# Mutating a minibinder against a Segatella copri metallo-endopeptidase

A phenylalanine, flanked by two isoleucines, sits in a strand of the target, an ImmA/IrrE family metallo-endopeptidase from Segatella copri. The sequence used here may represent a single domain of that protein.

Target sequence: MEKLEYIPGDLVFHYIPKTTIKKYVKVYVCSTNNALSLEDMDGKLYDYIGVLYPIPLTPDILEKNEWKKLYEKFFEKNVNDIRLTIEFSENIYVAINRIFIMEIHYIHELQHLLFGLGLNSEMEV

The binder was a helical protein of 65 residues.

Starting sequence: MKSPKEILEILLEGLQELIKRKGEDEPFSKMAQRVHDSISEAIDELTDSEIILMIKAVYQMYLKN

Structure prediction before any mutation:
Amino acid sequence: MEKLEYIPGDLVFHYIPKTTIKKYVKVYVCSTNNALSLEDMDGKLYDYIGVLYPIPLTPDILEKNEWKKLYEKFFEKNVNDIRLTIEFSENIYVAINRIFIMEIHYIHELQHLLFGLGLNSEMEV
Amino acid sequence: MKSPKEILEILLEGLQELIKRKGEDEPFSKMAQRVHDSISEAIDELTDSEIILMIKAVYQMYLKN
Repeated sequence: MEKLEYIPGDLVFHYIPKTTIKKYVKVYVCSTNNALSLEDMDGKLYDYIGVLYPIPLTPDILEKNEWKKLYEKFFEKNVNDIRLTIEFSENIYVAINRIFIMEIHYIHELQHLLFGLGLNSEMEV
Repeated sequence: MKSPKEILEILLEGLQELIKRKGEDEPFSKMAQRVHDSISEAIDELTDSEIILMIKAVYQMYLKN
């Protein structure tokens, strides 16, 4: 069964129709009609058509987003009194204050967690 | 009114029910069982603000279902 649909702010890959090119985009909602669209990294808007793919979460992406590398494949971000950790092993394991809470694979899953915790969920690629 | 800890305990019970409904061998169920065990092991040592964070995290698992 498929997971929740992508929501505004999610970072995903978009395959451009009739090409093999995939492009980083952010899901965008038009405020006047609630239609979904896509915003590329230059701010250009595209219709919500074609195929969207999840973006694998990687150590490089975490470092670009202010996560601190503590050990090989082990990252930390402290926000207020919340200590988040991510470990890259056979899977990607997420903990809050050293308590394992979920396994993820993709950037948008981390964004959803951050949003659900009331934290800034904006991320860069 | 229920305390944050009582609320979290109810959610953990619900997670066990969801595991039974989906089947213990499902990838989601294995992750959920691990989360349940991790939180259950720590719950008596958590502060109220940590318990609230755990409630939010478990709720996210329900949403991903």

All structures and binding outcomes here were computed, and none was measured. Each variant was built on the best design so far and compared with it. The starting design had no reliably predicted position on the target.

## Leu63 to Gln

Leu63 to Gln was flagged as probably making little difference to affinity. It put a polar amide in place of a hydrophobic side chain in the binder's third helix. Neither version docked convincingly, so there were no contacts to compare, and the starting design stayed.

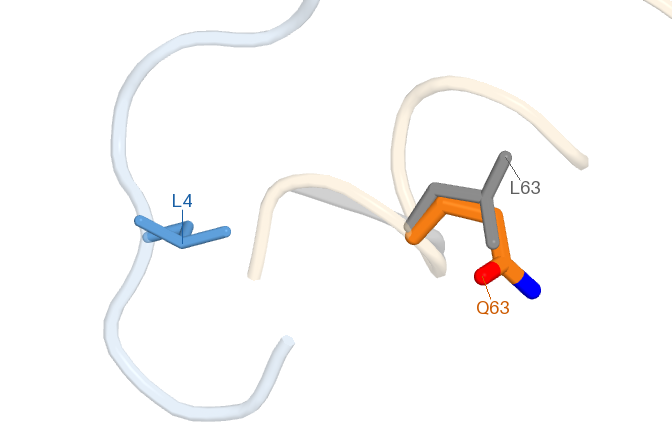
Leu63 to Gln is shown with target Leu4, with the old side chain gray, the new one orange and the target's residues blue. Throughout, dashed lines are the polar contacts of just the one model drawn; the text counts only contacts that most of the models share.

## Ala42 to Ser

With Ala42 mutated to Ser, the binder was predicted to bind about as well as before. The added hydroxyl in the second helix left the binder's placement just as uncertain, and it was not kept.

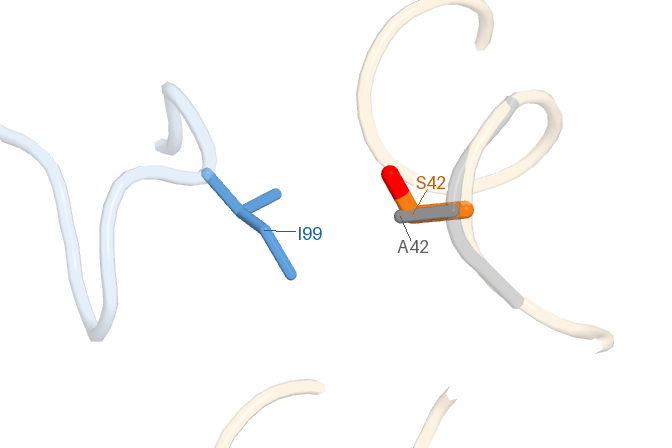
Ala42 to Ser is shown with target Ile99.

## Val35 to Ile and Glu50 to Leu

In the prediction, Val35 to Ile with Glu50 to Leu left the binder binding less tightly. The pair enlarged a hydrophobic side chain in the second helix and removed a charge from the third. With no dependable model of the complex, contacts could not explain the loss. Both mutations were dropped.

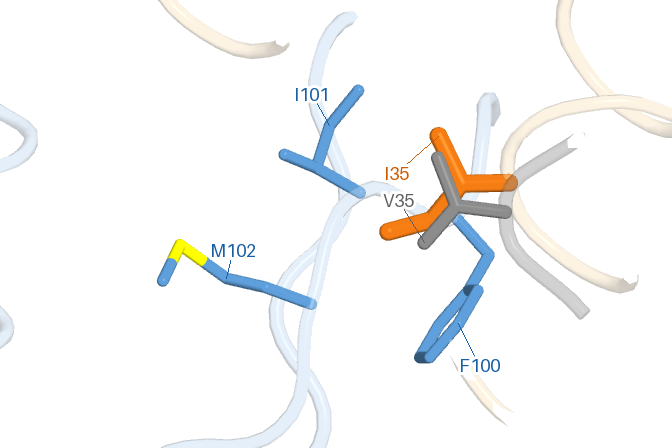
Val35 to Ile is shown with target Phe100, Ile101 and Met102.

## Val35 to Ser and Met61 to Gln

Val35 to Ser and Met61 to Gln were evaluated together and helped predicted binding. The binder now took up a defined position. Its Ser35 lay against target Phe100 and Ile101 and hydrogen bonded to the backbone of both, while its Gln61, in the third helix, bonded to the backbone of Ile101.

An exposed strand can offer backbone groups that need polar partners, even where its side chains are greasy. Serine and glutamine can satisfy these groups far better than valine and methionine, which may explain the gain, although neither mutation was tested alone. This variant became the best design so far.

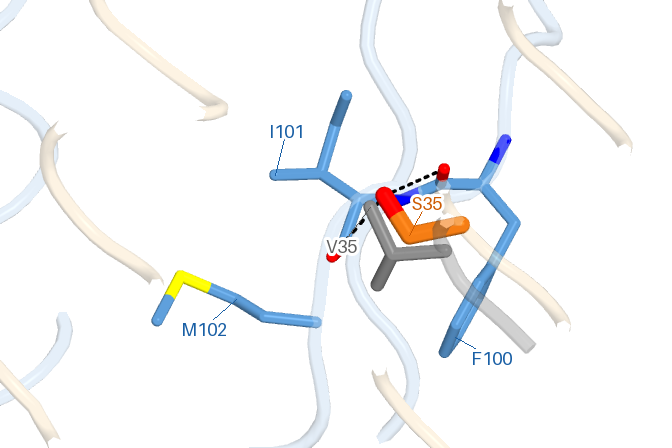
Val35 to Ser is shown with target Phe100, Ile101 and Met102.

## Ala42 to Pro and Glu50 to Leu

The variant combining Ala42 to Pro with Glu50 to Leu was severely impaired in predicted binding. Binder Ala42 had rested against target Ile99, and binder Glu50 had hydrogen bonded to Asn97 in a target loop. Afterward, the complex could no longer be modelled with confidence. Proline can distort a helix and leucine cannot make that side-chain hydrogen bond, so either could have been responsible. Neither was kept.

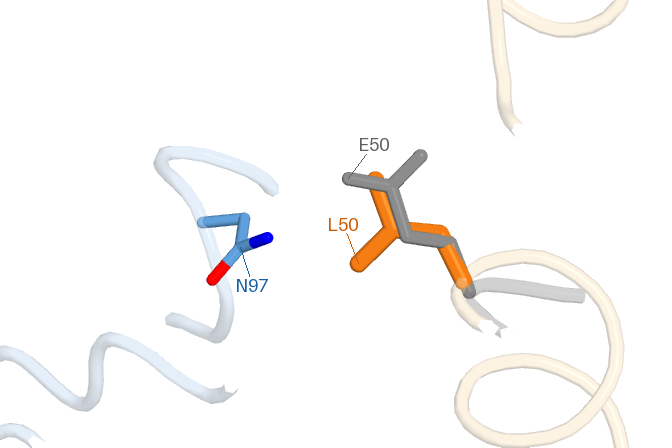
Glu50 to Leu is shown with target Asn97.

## Leu53 to Ile

When Leu53 was mutated to Ile, binding was predicted to be better. In the binder's third helix, leucine had touched target Ile82, whereas isoleucine reached both Ile82 and Ile96. Branching closer to the backbone may have fitted this hydrophobic patch more snugly. Binder Lys64 lost its contact with target Met102, but the variant still became the best design so far.

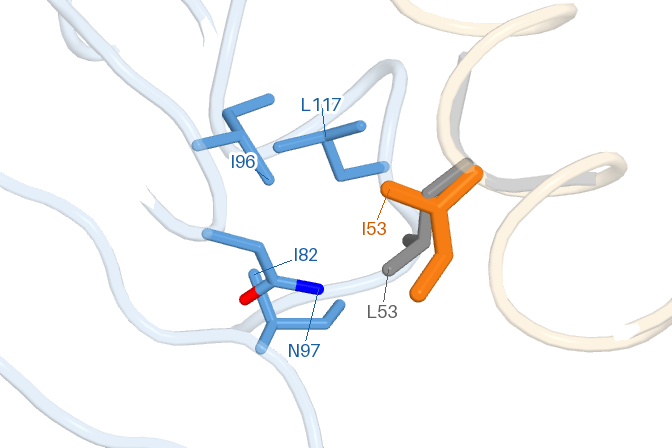
Leu53 to Ile is shown with target Ile82, Ile96, Asn97 and Leu117.

## Lys56 to Val and Gln60 to Ile

Lys56 to Val with Gln60 to Ile was flagged for a large predicted loss of affinity. Before and after, these third-helix positions met the same helical target residues, with 56 against Leu117 and 60 against Leu113. The contacts therefore did not explain the result. Valine and isoleucine both branch at the beta carbon, and two such residues a turn apart may have strained the helix. The pair was discarded.

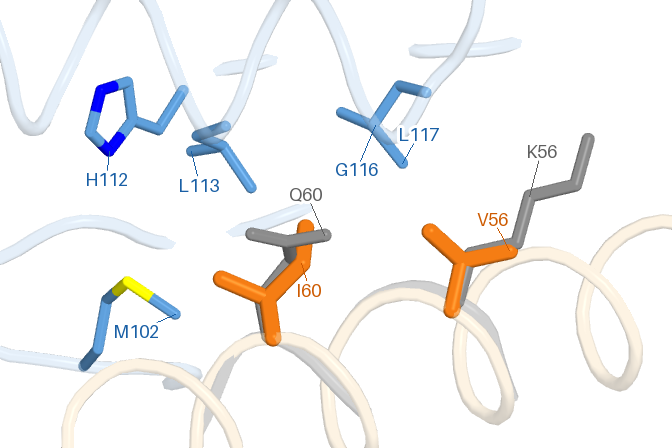
Gln60 to Ile and Lys56 to Val are shown with target Met102, His112, Leu113, Gly116 and Leu117.

## Gln60 to Met

With Gln60 changed to Met, the modelled binder bound the target less well. Glutamine had touched target Leu113, and methionine extended this to Gly116 and Leu117. The bond from binder Glu50 to target Asn97, which came and went between models, also returned. These gains did not account for the outcome, a reminder that touching more of the target need not mean a better fit. Gln60 stayed.

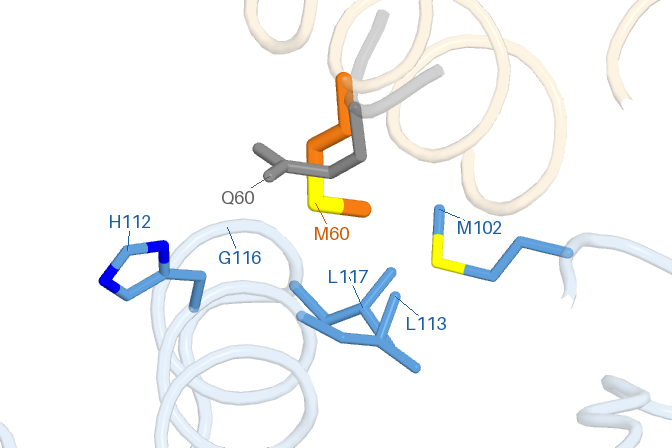
Gln60 to Met is shown with target Met102, His112, Leu113, Gly116 and Leu117.

## Ala57 to Phe

Ala57 to Phe left the binder with a much tighter predicted hold on the target. From the third helix, alanine had reached only target Ile101. The phenyl ring contacted Ile101, Met102 and Leu113, probably filling a hydrophobic space between strand and helix that a methyl group had left open.

The surrounding interface shifted too. Binder Arg34 gained a salt bridge with target Glu103, Glu50 bonded to target Asn97, and Gln61 settled against target Met102. Binder Met31 and Ser35 lost touch with target Phe100, including the serine's hydrogen bond to it. Phe57 was carried forward.

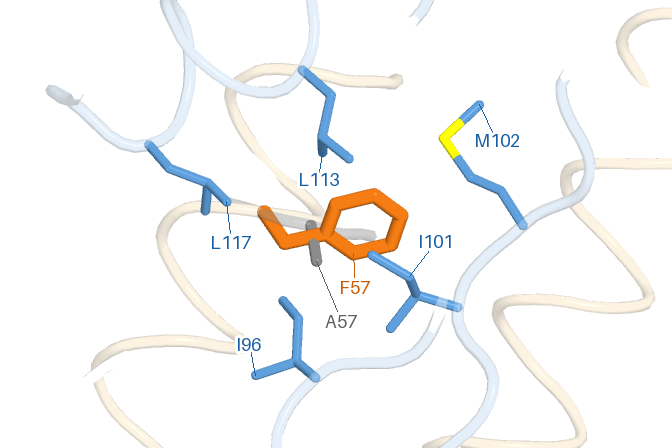
Ala57 to Phe is shown with target Ile96, Ile101, Met102, Leu113 and Leu117.

## Ser38 to Asn and Leu46 to Gln

Evaluated as a pair, Ser38 to Asn and Leu46 to Gln badly hurt predicted binding. In the binder's second helix, Ser38 had hydrogen bonded to the backbone of target Phe100. Asparagine still touched that residue but lost the bond, perhaps because it was too long. In the binder's loop, Gln46 kept leucine's contact with target Ile99 but offered it a polar partner.

Binder Phe57 picked up target Ile96 while Ile53 lost it, and the bond from Glu50 to target Asn97 disappeared. The two mutations' effects could not be separated, and both were dropped.

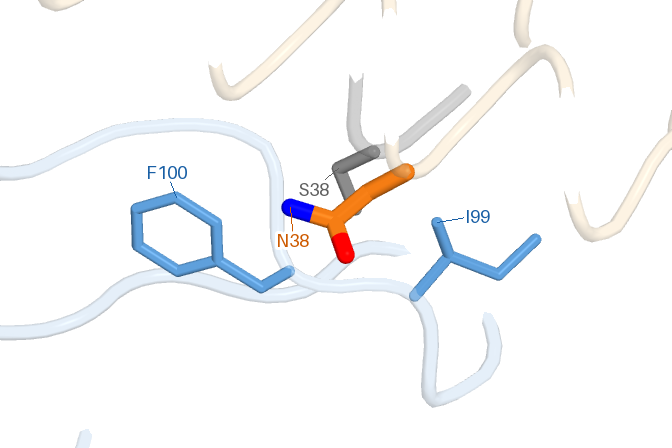
Ser38 to Asn is shown with target Ile99 and Phe100.

## Met54 to Tyr and Phe57 to Val

In computed binding, the variant with Met54 to Tyr and Phe57 to Val was greatly weakened. In the third helix, Tyr54 kept methionine's contacts with target Ile96, Ile99 and Ile101 and added a hydrogen bond to the Ile96 backbone. Val57, however, reached only Ile101, as alanine had.

Binder Ser35 gained packing against target Phe100 and Ile101, but the Arg34 salt bridge, the Ser38 hydrogen bond and the contact of Leu46 with target Ile99 all vanished. Losing the ring at 57 was a plausible cause, though tyrosine's bulk may have contributed. Met54 and Phe57 remained.

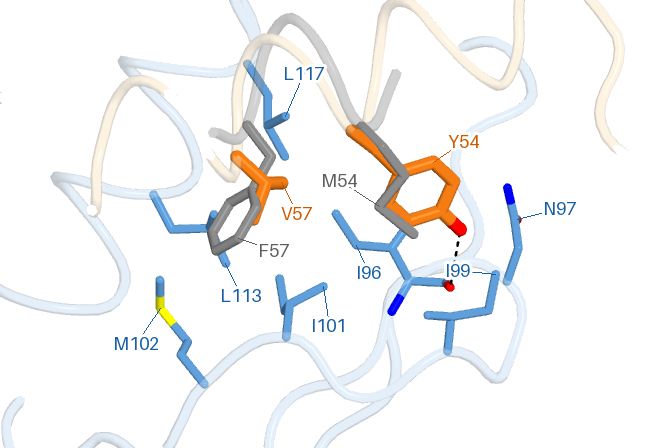
Met54 to Tyr and Phe57 to Val are shown with target Ile96, Asn97, Ile99, Ile101, Met102, Leu113 and Leu117.

## Tyr62 to Gly

Once Tyr62 became Gly, binding was expected to be far poorer. The tyrosine had only grazed target Ile101 and Met102, and glycine made no lasting contact. Neighboring binder Gln61 also lost its hold on Met102. Glycine favors flexibility, so it may have loosened the third helix and cost more than tyrosine's faint contacts would suggest. Tyr62 was retained.

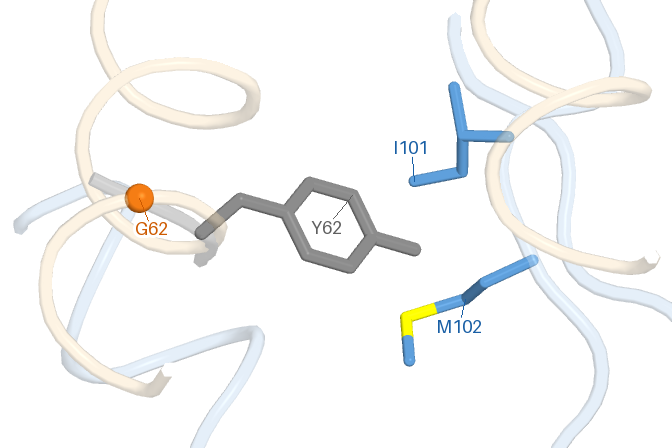
Tyr62 to Gly is shown with target Ile101 and Met102.

## Met31 to Leu

Met31 to Leu was flagged for a steep drop in predicted affinity. From the binder's second helix, methionine had lain against target Met102 and Glu103, whereas leucine merely brushed Glu103. Both are hydrophobic, but the longer, unbranched methionine probably had the reach this position needed, and it stayed.

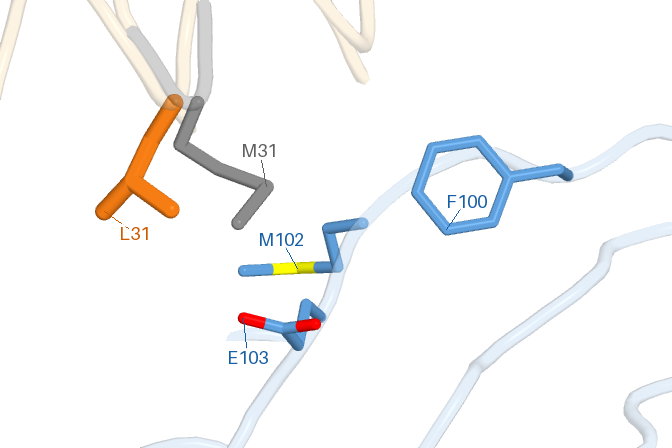
Met31 to Leu is shown with target Phe100, Met102 and Glu103.

## Arg34 to Val

With Arg34 replaced by Val, the binder was predicted to bind much worse. This second-helix arginine had lain along target Phe100 and Glu103 and paired its charge with the glutamate. Valine kept only the Phe100 contact. Binder Ser38 also lost packing against Phe100, as did Gln61 against target Met102. Arginine apparently suited the spot by serving both a ring and an acid, and it was retained.

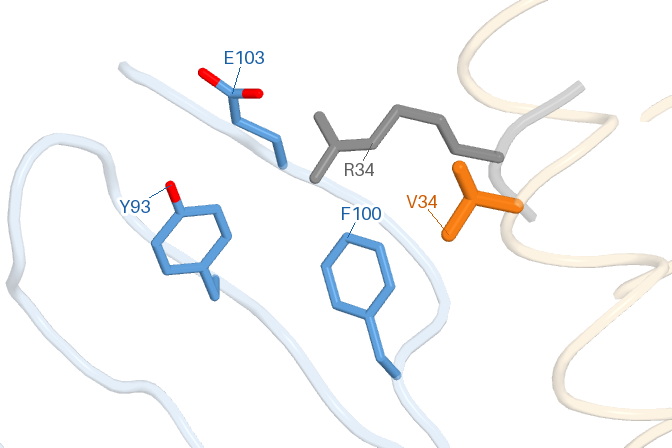
Arg34 to Val is shown with target Tyr93, Phe100 and Glu103.

## Leu46 to Ile and Gln60 to Ser

Together, Leu46 to Ile and Gln60 to Ser left the binder binding more tightly in the prediction. Their partners did not change, so the contacts gave no clear reason. Binder position 46 still met target Ile99, and position 60 still met target Gly116, as glutamine had in the preceding best design.

Isoleucine preserved the loop's hydrophobic character. A small polar serine may have sat more comfortably against the target's helix, consistent with the poorer variants carrying Ile or Met at 60. Neither mutation could be credited alone, and both entered the new best design so far.

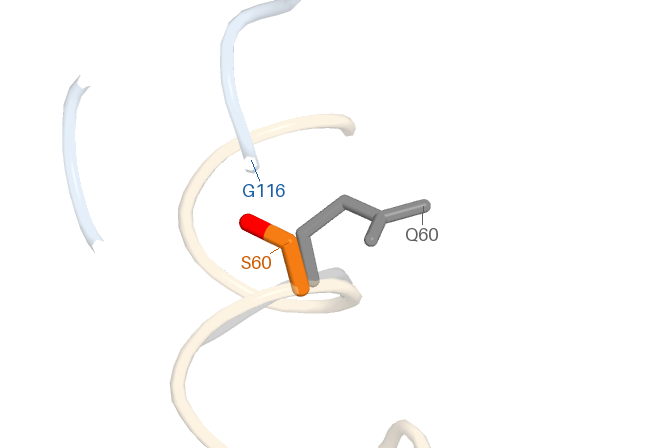
Gln60 to Ser is shown with target Gly116.

## Pro27 to Tyr

On evaluation, Pro27 to Tyr hurt predicted binding. The proline, in the binder's second helix, had made no persistent target contact, and tyrosine only skimmed target His105. Meanwhile, binder Met31 lost target Met102, and Arg34 lost its packing against target Glu103. The mutation may have shifted the helix that presented them. Pro27 stayed.

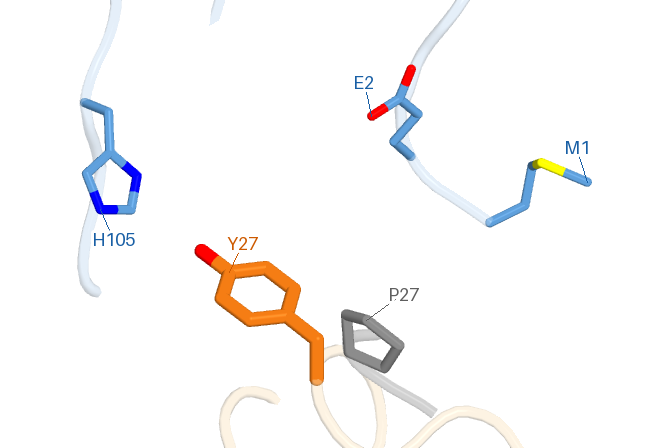
Pro27 to Tyr is shown with target Met1, Glu2 and His105.

## Gln61 to Asn

In predicted binding, the Gln61 to Asn variant was essentially unchanged. Both amides rested against target Met102, suggesting that this third-helix position tolerated a side chain one carbon shorter. Gln61 was kept.

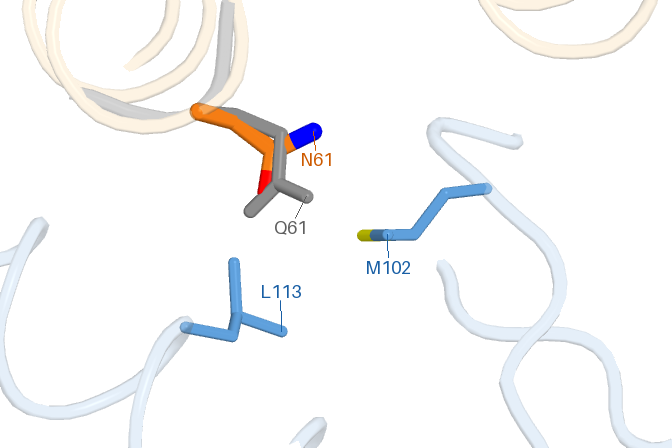
Gln61 to Asn is shown with target Met102 and Leu113.

## The resulting design

The overall best design carried Val35 to Ser, Leu46 to Ile, Leu53 to Ile, Ala57 to Phe, Gln60 to Ser and Met61 to Gln. It had a confidently modelled interface and was predicted to bind far better than the start.

Final sequence: MKSPKEILEILLEGLQELIKRKGEDEPFSKMAQRSHDSISEAIDEITDSEIIIMIKFVYSQYLKN

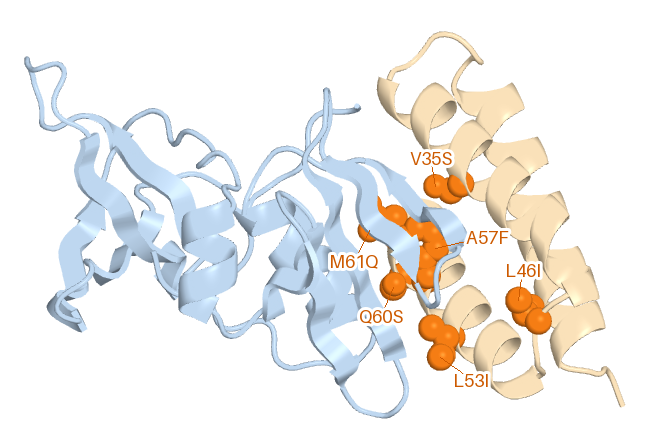
The whole final complex is shown with the target pale blue, the binder pale orange and the side chains that differ from the start as orange spheres.

## What this target wants from a binder

The predictions favored hydrophobic cover for the target's strand residues and nearby Leu113. An aromatic Phe at binder position 57, spanning target Ile101, Met102 and Leu113, gave the clearest single gain. Around it, binder Ile53 met target Ile82 and Ile96, Met54 covered Ile96, Ile99 and Ile101, and Ala42 and Ile46 rested on Ile99. Position 31 favored methionine's reach toward target Met102 and Glu103.

Polar groups complemented this packing. Small hydroxyl side chains at binder 35 and 38 bonded to the backbone of target Ile101 and Phe100, respectively, and Arg34 paired with target Glu103. Binder Glu50 bonded to target Asn97, and Lys22 formed a salt bridge with target Glu2, though neither position was tested alone. Serine suited position 60, opposite target Gly116, and either amide served at 61.

The predictions argued against Leu at 31, Val at 34, Met at 60, Gly at 62 and Tyr at 27, the last two at positions with little or no target contact. Pro at 42, Leu at 50, Ile at 35 or 60, Val at 56 or 57, Asn at 38, Gln at 46 and Tyr at 54 appeared only in poorer pairs, so the case against each was less certain.